Interviewer: The target is the helix-hairpin-helix DNA-binding motif class 1 domain-containing protein from Alteromonas lipolytica.

Target sequence: MTLAMLGGFSQASADSLTMTDEVKQVASTEALLNINTASLEQLMALPGIGKSKAAAIIQYREAQGPFTSIDDLINVKGIGHKMLAKLTGAIEAR

Starting antibody Fv, numbered sequentially along each chain (H: heavy, L: light): VH: EVQLQESGPSLVKPSQTLSLTCSVTGDSISSNALSWIRKFPGNKLEYMGYILQGGSKYYHPSLKSRISITRDTSKNQHYLQLSSVTTEDTATYYCANVLLRYWGEGTLVTVSA VL: DIVLTQSPATLSVTPGDSVSLSCRASQSVDDFLHWYQQKSHESPRLLIKYASELESGIPSRFSGSGSGTDFTLSINSVETEDFGMYFCQQKDAHPFTFGGGTKLEIK

This is the structural model for those sequences.
């Protein structure tokens, strides 16, 4: 099987001359914001999230333990399904 | 106090890659997290994307195939790369913190044959 | 994308006048609407955050109001240093967008 790796030339195989830099860049471009470790300011960078909602997220995870999926955010005061839809693709729960 | 300064070439030819550096001094939180914004001729502003402290990124959908936002935290520098540029990418480019309170001075990049 | 429409495009006033600048969103952005000033050869400067919250260090003659789709930036007794461009910006939804701007100029 060439190869999802070869067929996935977008992955890392396009330029092996700068392997260290390429691997570094690829790794850094794919991380989503982890809502279990994000700071207040990082949460406030998200769409529709100001200081109040960011604080509520942190308070919830400190009181109830880490989120097991991003869907659990609906349990946070001020976060409903419309807000969760806005955050999809920007966040993860790890 | 946070200080931000963009640097890079002022002239880029079509089809090349535009590469800019943002140097950050002051607040260490801003050193690890930054946004890029550009202002076109005619005063139209476009939010291009961000990188956060943990390495999380967001790119404007229209740029996603051509844009790369990266950083080197040991140098307090952030980088913007925009590939396959056209004259429509001519703009003043700014870096700013993710809350958009602190902005660099901006650098004009002209894309011209 | 959320379109922010600013009006008027240009506003000509005499120092001492009080003025209002409008920003209208194509859909609700709740209070996630921010106002920036940009003078010639300068970077944007945050004036108002979350529709009505005055940024630290901004003179109290600036104020913001509105929620949802209709927002207003007000300047009581314009001073000569206030002439320049004013932009609204929404952070309610990706992609974050700016309005087209209002130029405040001397009459």
């Amino acid at each position: 099987m060439t190869l999802a790796m070869l067929g996935g030339f977008s992955q890392a195989s396009a330029d092996s001359l700068t392997m260290t830099d390429e691997v570094k860049q690829v790794a850094s471009t794919e991380a989503l914001l982890n809502i279990n470790t994000a700071s207040l300011e990082q949460l406030m960078a998200l769409p529709g999230i100001g200081k109040s909602k960011a604080a509520a997220i942190i308070q919830y995870r400190e009181a109830q333990g880490p989120f097991t999926s991003i869907d659990d955010l609906i349990n946070v005061k001020g976060i409903g399904h419309k807000m969760l839809a806005k955050l999809t693709g920007a966040i993860e729960a790890r | 106090e946070v200080q931000l300064q963009e640097s890079g070439p002022s002239l880029v030819k079509p089809s090349q890659t535009l590469s800019l550096t943002c140097s950050v001094t002051g607040d260490s939180i801003s050193s690890n997290a930054l946004s890029w914004i550009r202002k076109f001729p005619g005063n139209k502003l476009e939010y291009m994307g961000y990188i956060l402290q943990g390495g999380s990124k967001y790119y404007h959908p229209s740029l996603k195939s051509r844009i790369s936002i990266t950083r080197d935290t040991s140098k307090n520098q952030h980088y913007l790369q925009l590939s396959s540029v056209t004259t429509e990418d001519t703009a003043t480019y700014y870096c700013a913190n993710v809350l958009l309170r602190y902005w660099g001075e901006g650098t004009l990049v002209t894309v011209s044959a | 994308d959320i379109v922010l429409t600013q009006s008027p495009a240009t506003l000509s006033v005499t120092p001492g006048d009080s003025v209002s600048l409008s920003c209208r969103a194509s859909q609700s952005v709740d209070d996630f609407l921010h106002w920036y000033q940009q003078k010639s050869h300068e970077s944007p400067r945050l004036l108002i955050k979350y529709a009505s919250e005055l940024e630290s260090g901004i003179p109290s003659r600036f104020s913001g109001s509105g929620s949802g789709t209709d927002f207003t930036l007000s300047i009581n007794s314009v001073e000569t240093e206030d002439f320049g461009m004013y932009f609204c910006q929404q952070k309610d939804a990706h992609p974050f967008t700016f309005g087209g701007g209002t130029k405040l100029e001397i009459k």

Designer: All structures and binding effects here are computed, not measured.

Interviewer: Would the H:S56A design bind the target better or worse than the starting one?

Designer: Better, by prediction. In CDR-H2, the serine hydrogen-bonds to the backbone of the target's L32 and rests against L33. Alanine gives up that bond but packs against both leucines, and H:Q53 gains a backbone hydrogen bond to the target's Q42. A small nonpolar group seems to suit this greasy stretch of loop. This becomes the working design.

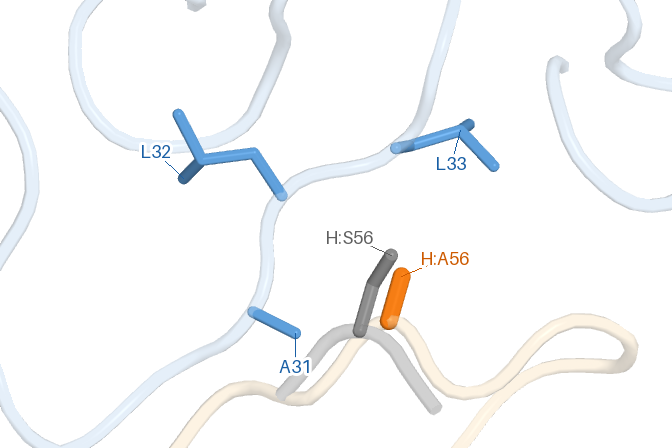
H:S56A beside the target's A31, L32 and L33, with the old side chain gray, the new one orange and target residues blue. Throughout, dashed lines are the polar contacts of just the one model drawn; a bond that most other predictions lack is treated as absent in the text.

Interviewer: Does H:L99I compromise recognition of the target?

Designer: Yes, predicted recognition suffers. This CDR-H3 leucine lies against M44 in a target helix, whereas isoleucine only grazes E41. H:Y59 also loses its backbone hydrogen bond to the target's E30. Isoleucine is the same size but branches closer to the backbone, which may keep it from reaching the methionine. Leucine stays.

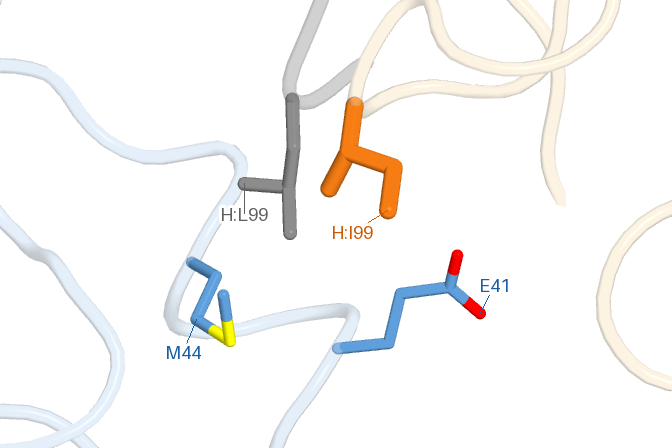
H:L99I with the target's E41 and M44.

Interviewer: Tighter or looser binding after H:Y59L?

Designer: Neither, really, in the predictions. The CDR-H2 tyrosine packs against the target's T29 and makes that backbone bond to E30, while leucine just brushes E30. Since losing both contacts costs so little, they are probably peripheral. The working design is unchanged.

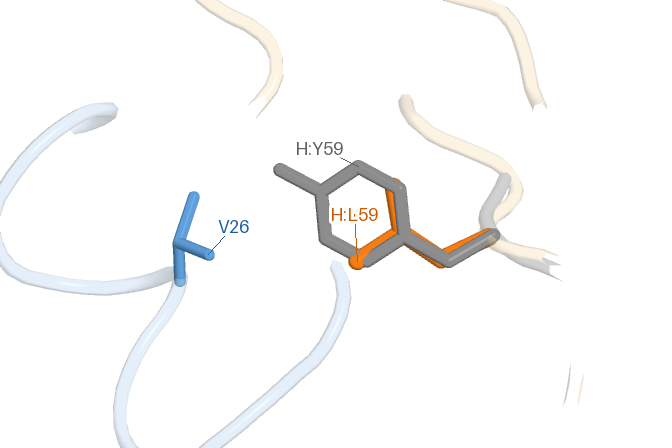
H:Y59L near the target's V26, with the old binder laid onto the new pose.

Interviewer: Give a verdict on H:Y58T: tighter, looser or the same?

Designer: Looser, as modelled. Both residues make only glancing contact with the target's E30. Next door, H:Y59 picks up packing against the target's S28 and loses its bond to E30, but that bond has just looked dispensable. The contacts don't really explain the decline. The tyrosine stays.

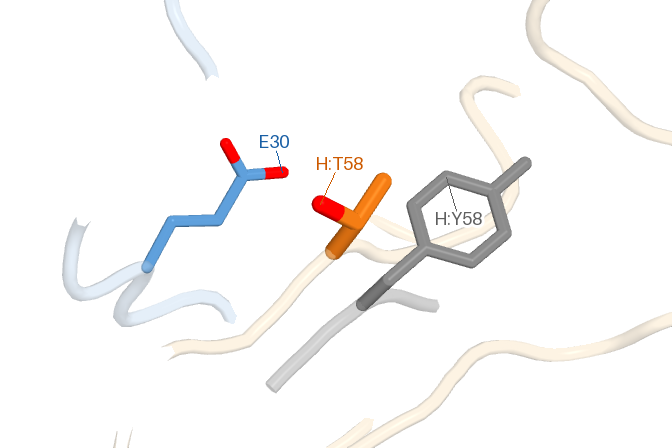
H:Y58T with the target's E30.

Interviewer: Does L:F32L tend to improve or spoil binding?

Designer: It is predicted to do neither. The CDR-L1 phenylalanine covers the target's G48, I49 and G50, a loop whose glycines leave the backbone accessible. Leucine keeps only G48. The pose shifts, L:Y50 gains packing against the target's K51, and H:Y59 loses its bond to E30. A smaller hydrophobic residue seems adequate, perhaps helped by the new contact, but the working design keeps phenylalanine.

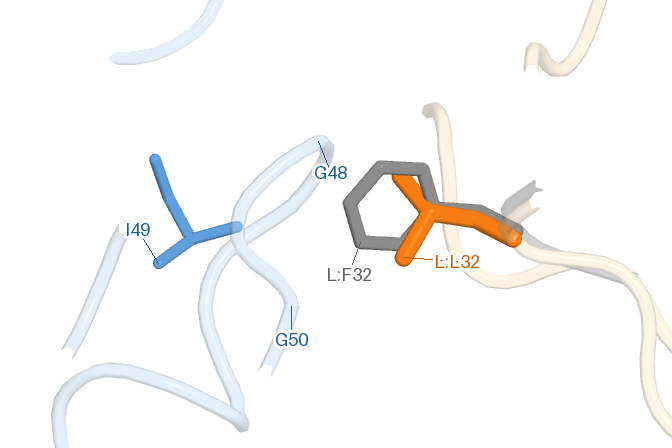
L:F32L with the target's G48, I49 and G50, the old binder laid onto the new pose.

Interviewer: Is L:F96L likely to harm binding?

Designer: Yes, it is expected to be harmful. In CDR-L3, the ring sits against the target's P47, and leucine finds no lasting contact. The binder repositions so that L:K91 hydrogen-bonds to the target backbone at M44, L46 and I49, while L:D92 loses its backbone bond to G48. Aromatic rings pack well on proline, and the new bonds apparently cannot make up for what is lost. The replacement is dropped.

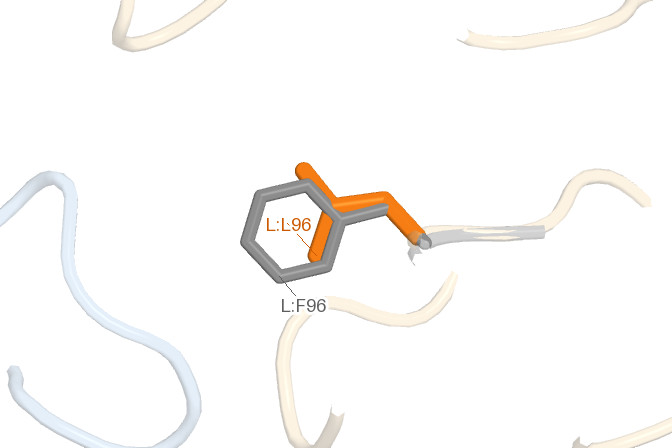
L:F96L, with the old binder laid onto the new pose and no target residue close enough to be drawn.

Interviewer: Would L:K91R bind better or worse than the working design?

Designer: Better, according to the computation. Lysine and arginine at this CDR-L3 position make the same backbone-to-backbone hydrogen bond with the target's G48. The pose moves, but no new contact accounts for the gain. Arginine keeps the positive charge and spreads it over a broader, flat group, though whether that matters here is unclear. L:R91 joins H:A56 in the working design.

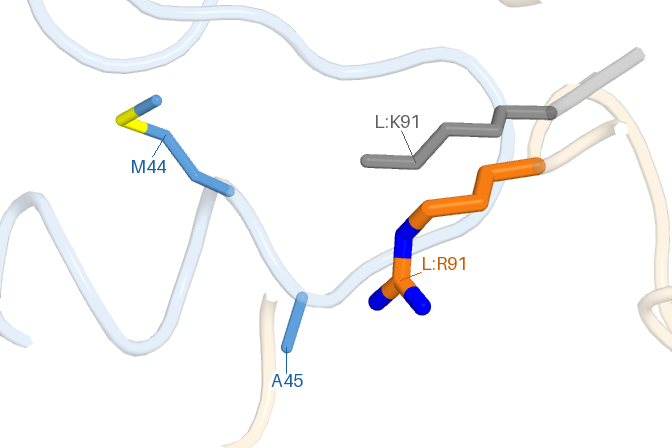
L:K91R with the target's M44 and A45.

Interviewer: Does H:Y50A compromise recognition?

Designer: Yes, and the predicted loss is large. This CDR-H2 tyrosine touches the target's A45 and L46 only lightly. Alanine has no stable contact, the pose changes, and H:L52 comes off the target's Q42. I infer that the ring supports the shape of the binding surface more than its direct contacts suggest. It stays in place.

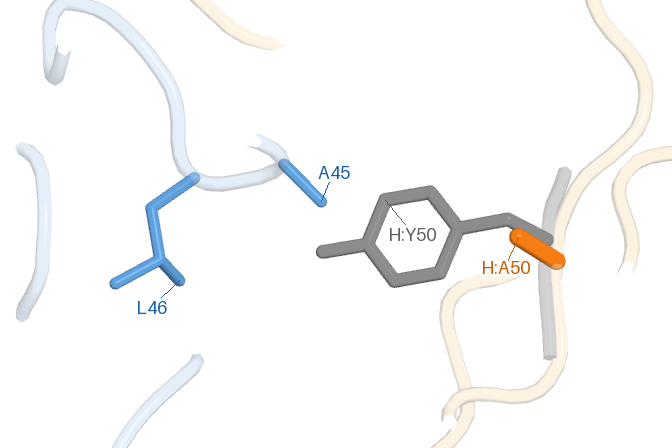
H:Y50A with the target's A45 and L46.

Interviewer: Tighter or looser after L:F32S?

Designer: Looser, in the model. Where phenylalanine spans the target's G48 through G50, serine hardly reaches G48. As the binder shifts, H:V98 gains packing on the target's E41 and H:L52 loses Q42. Leucine was tolerated here, so serine is probably too small or too polar to cover the loop. Phenylalanine remains.

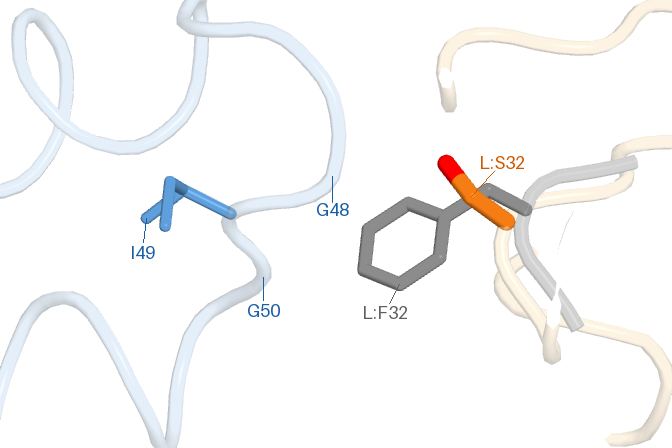
L:F32S with the target's G48, I49 and G50.

Interviewer: What is the verdict on H:L99I, now that the working design carries L:R91?

Designer: Much looser, by prediction. The packing against the target's M44 disappears again, and this time isoleucine holds no consistent target contact at all. A decline in both backgrounds suggests that this position depends on leucine's shape as well as its hydrophobicity. Leucine is kept.

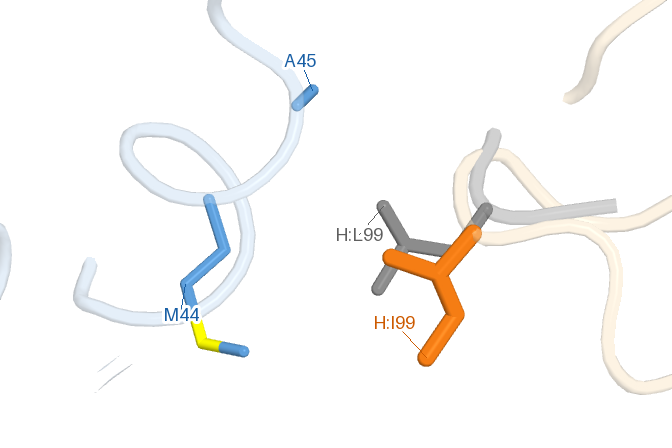
H:L99I with the target's M44 and A45.

Interviewer: Does L:F32W tend to improve or spoil binding?

Designer: It is predicted to spoil it badly. Tryptophan packs against the target's G48, I49 and G50, just as phenylalanine does. However, the pose shifts and L:D92 loses its backbone bond to G48, so the larger ring may be crowding the binder out of position. Taken with leucine and serine, this points to a hydrophobic side chain of moderate size. The working design stands.

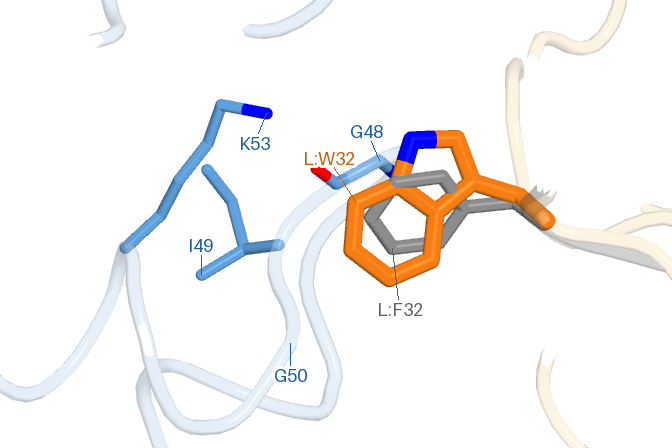
L:F32W with the target's G48, I49, G50 and K53, the old binder laid onto the new pose.

Interviewer: Is H:K57V likely to be harmful?

Designer: No, it is computed to be about neutral. Both residues form a backbone-to-backbone hydrogen bond from CDR-H2 to the target's A31, which needs no particular side chain. Valine adds packing against the target's T29 and E30, but the pose shifts and H:L52 loses Q42. Those changes may cancel out. Lysine stays.

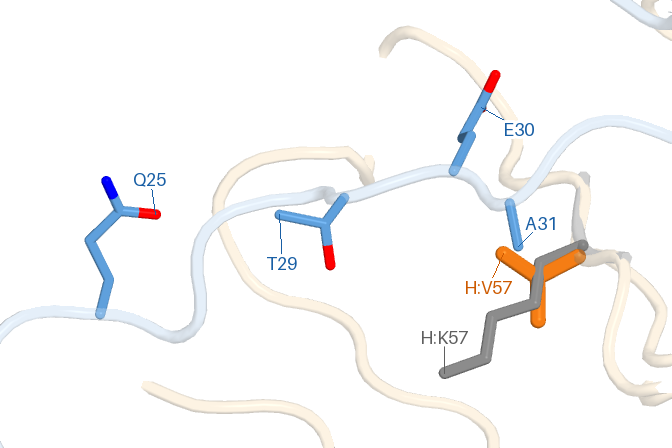
H:K57V with the target's Q25, T29, E30 and A31.

Interviewer: Would H:Y50N bind better or worse than the working design?

Designer: Far worse, by prediction. Tyrosine lightly touches the target's A45 and L46, but with asparagine the complex has no reliable pose, so I can't describe new contacts. Alanine also fared badly, which suggests that a smaller side chain, polar or not, is a poor substitute for the ring. The replacement is set aside.

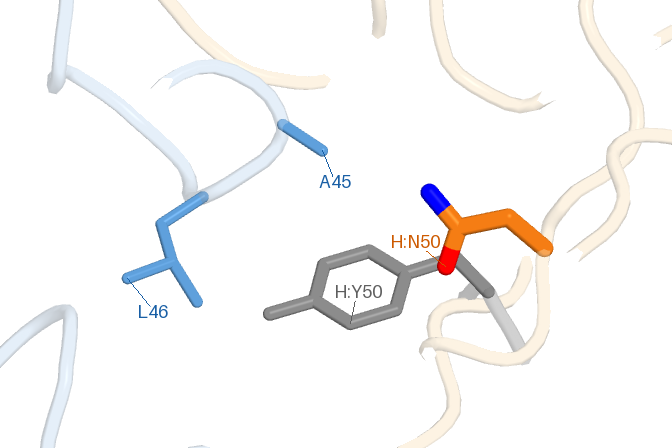
H:Y50N with the target's A45 and L46.

Interviewer: Does H:A33D compromise recognition?

Designer: No, predicted recognition improves. The CDR-H1 alanine makes no sustained contact, while aspartate reaches the target helix and hydrogen-bonds to Q42. It also comes close to the target's E41, another negative charge, which would ordinarily repel it. The pose adjusts, with H:L99 gaining packing on the target's E41 and H:L52 losing A45. The new bond and packing plausibly outweigh the costs. H:D33 enters the working design.

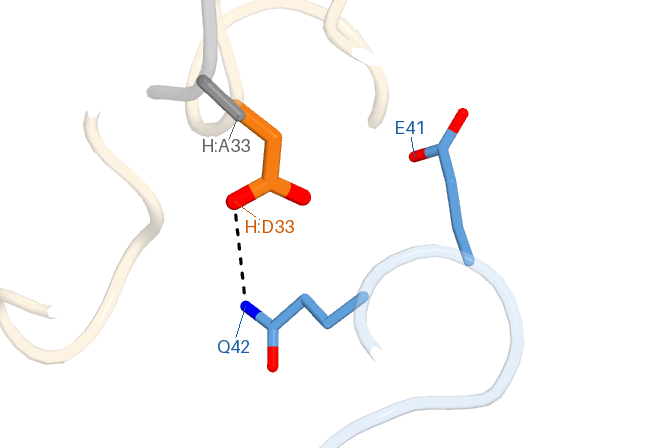
H:A33D with the target's E41 and Q42.

Interviewer: Tighter or looser after L:A93S?

Designer: The modelled binding is about the same. This CDR-L3 alanine skims the target's P47, and serine skims both P47 and K86. The added hydroxyl makes no hydrogen bond to the target, so it seems to have little to contribute. Alanine is retained.

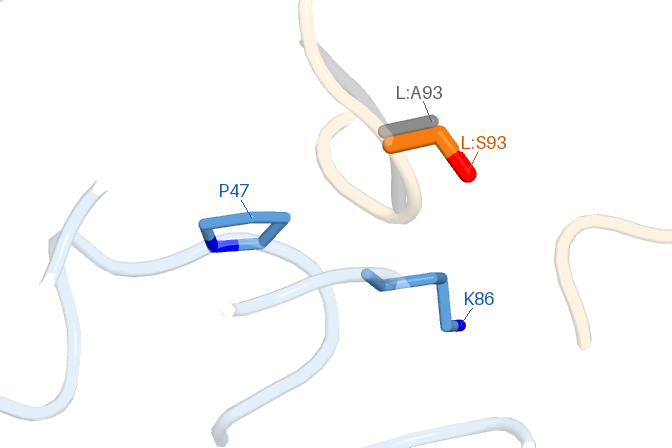
L:A93S with the target's P47 and K86.

Interviewer: Which design comes out best overall?

Designer: The one carrying H:S56A, L:K91R and H:A33D. It is predicted to bind far better than the start, and its interface is modelled with confidence.

Its sequence is: VH: EVQLQESGPSLVKPSQTLSLTCSVTGDSISSNDLSWIRKFPGNKLEYMGYILQGGAKYYHPSLKSRISITRDTSKNQHYLQLSSVTTEDTATYYCANVLLRYWGEGTLVTVSA VL: DIVLTQSPATLSVTPGDSVSLSCRASQSVDDFLHWYQQKSHESPRLLIKYASELESGIPSRFSGSGSGTDFTLSINSVETEDFGMYFCQQRDAHPFTFGGGTKLEIK

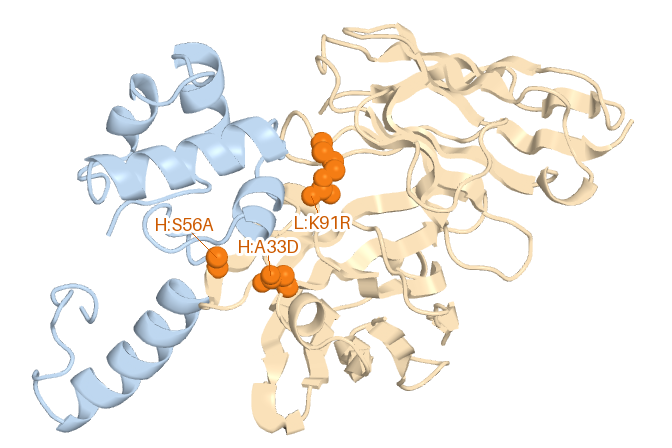
The whole final complex, with the target pale blue, the binder pale orange and the side chains that differ from the start shown as orange spheres.

Interviewer: What does this target want from a binder?

Designer: The predictions favor covering three patches. On the target's loop from P47 to G50, L:F96 and L:H94 pack against the proline, while L:F32 and L:Y50 cover the glycine-rich part. L:F96 does better with its ring, and L:F32 calls for a medium hydrophobic residue, phenylalanine or leucine. Arginine is preferred to lysine at L:R91, whose backbone bonds to the target's G48. Nearby, L:D92 forms a salt bridge with the target's K86.

On the target's helix from E41 to A45, they favor nonpolar packing from H:V98, H:L52 and H:L99, with leucine's shape against M44. The target's Q42 takes hydrogen bonds from H:D33 and H:Q53.

On the target's loop from E30 to L33, they favor a small nonpolar H:A56 against L33 and a backbone bond from H:K57 to A31, with some freedom in that side chain. The framework residue H:K64 adds a salt bridge to the target's E30.

The predictions argue against isoleucine at H:L99, leucine at L:F96, and serine or tryptophan at L:F32. They also disfavor shrinking H:Y50 or H:Y58, even though both tyrosines make so little direct contact with the target.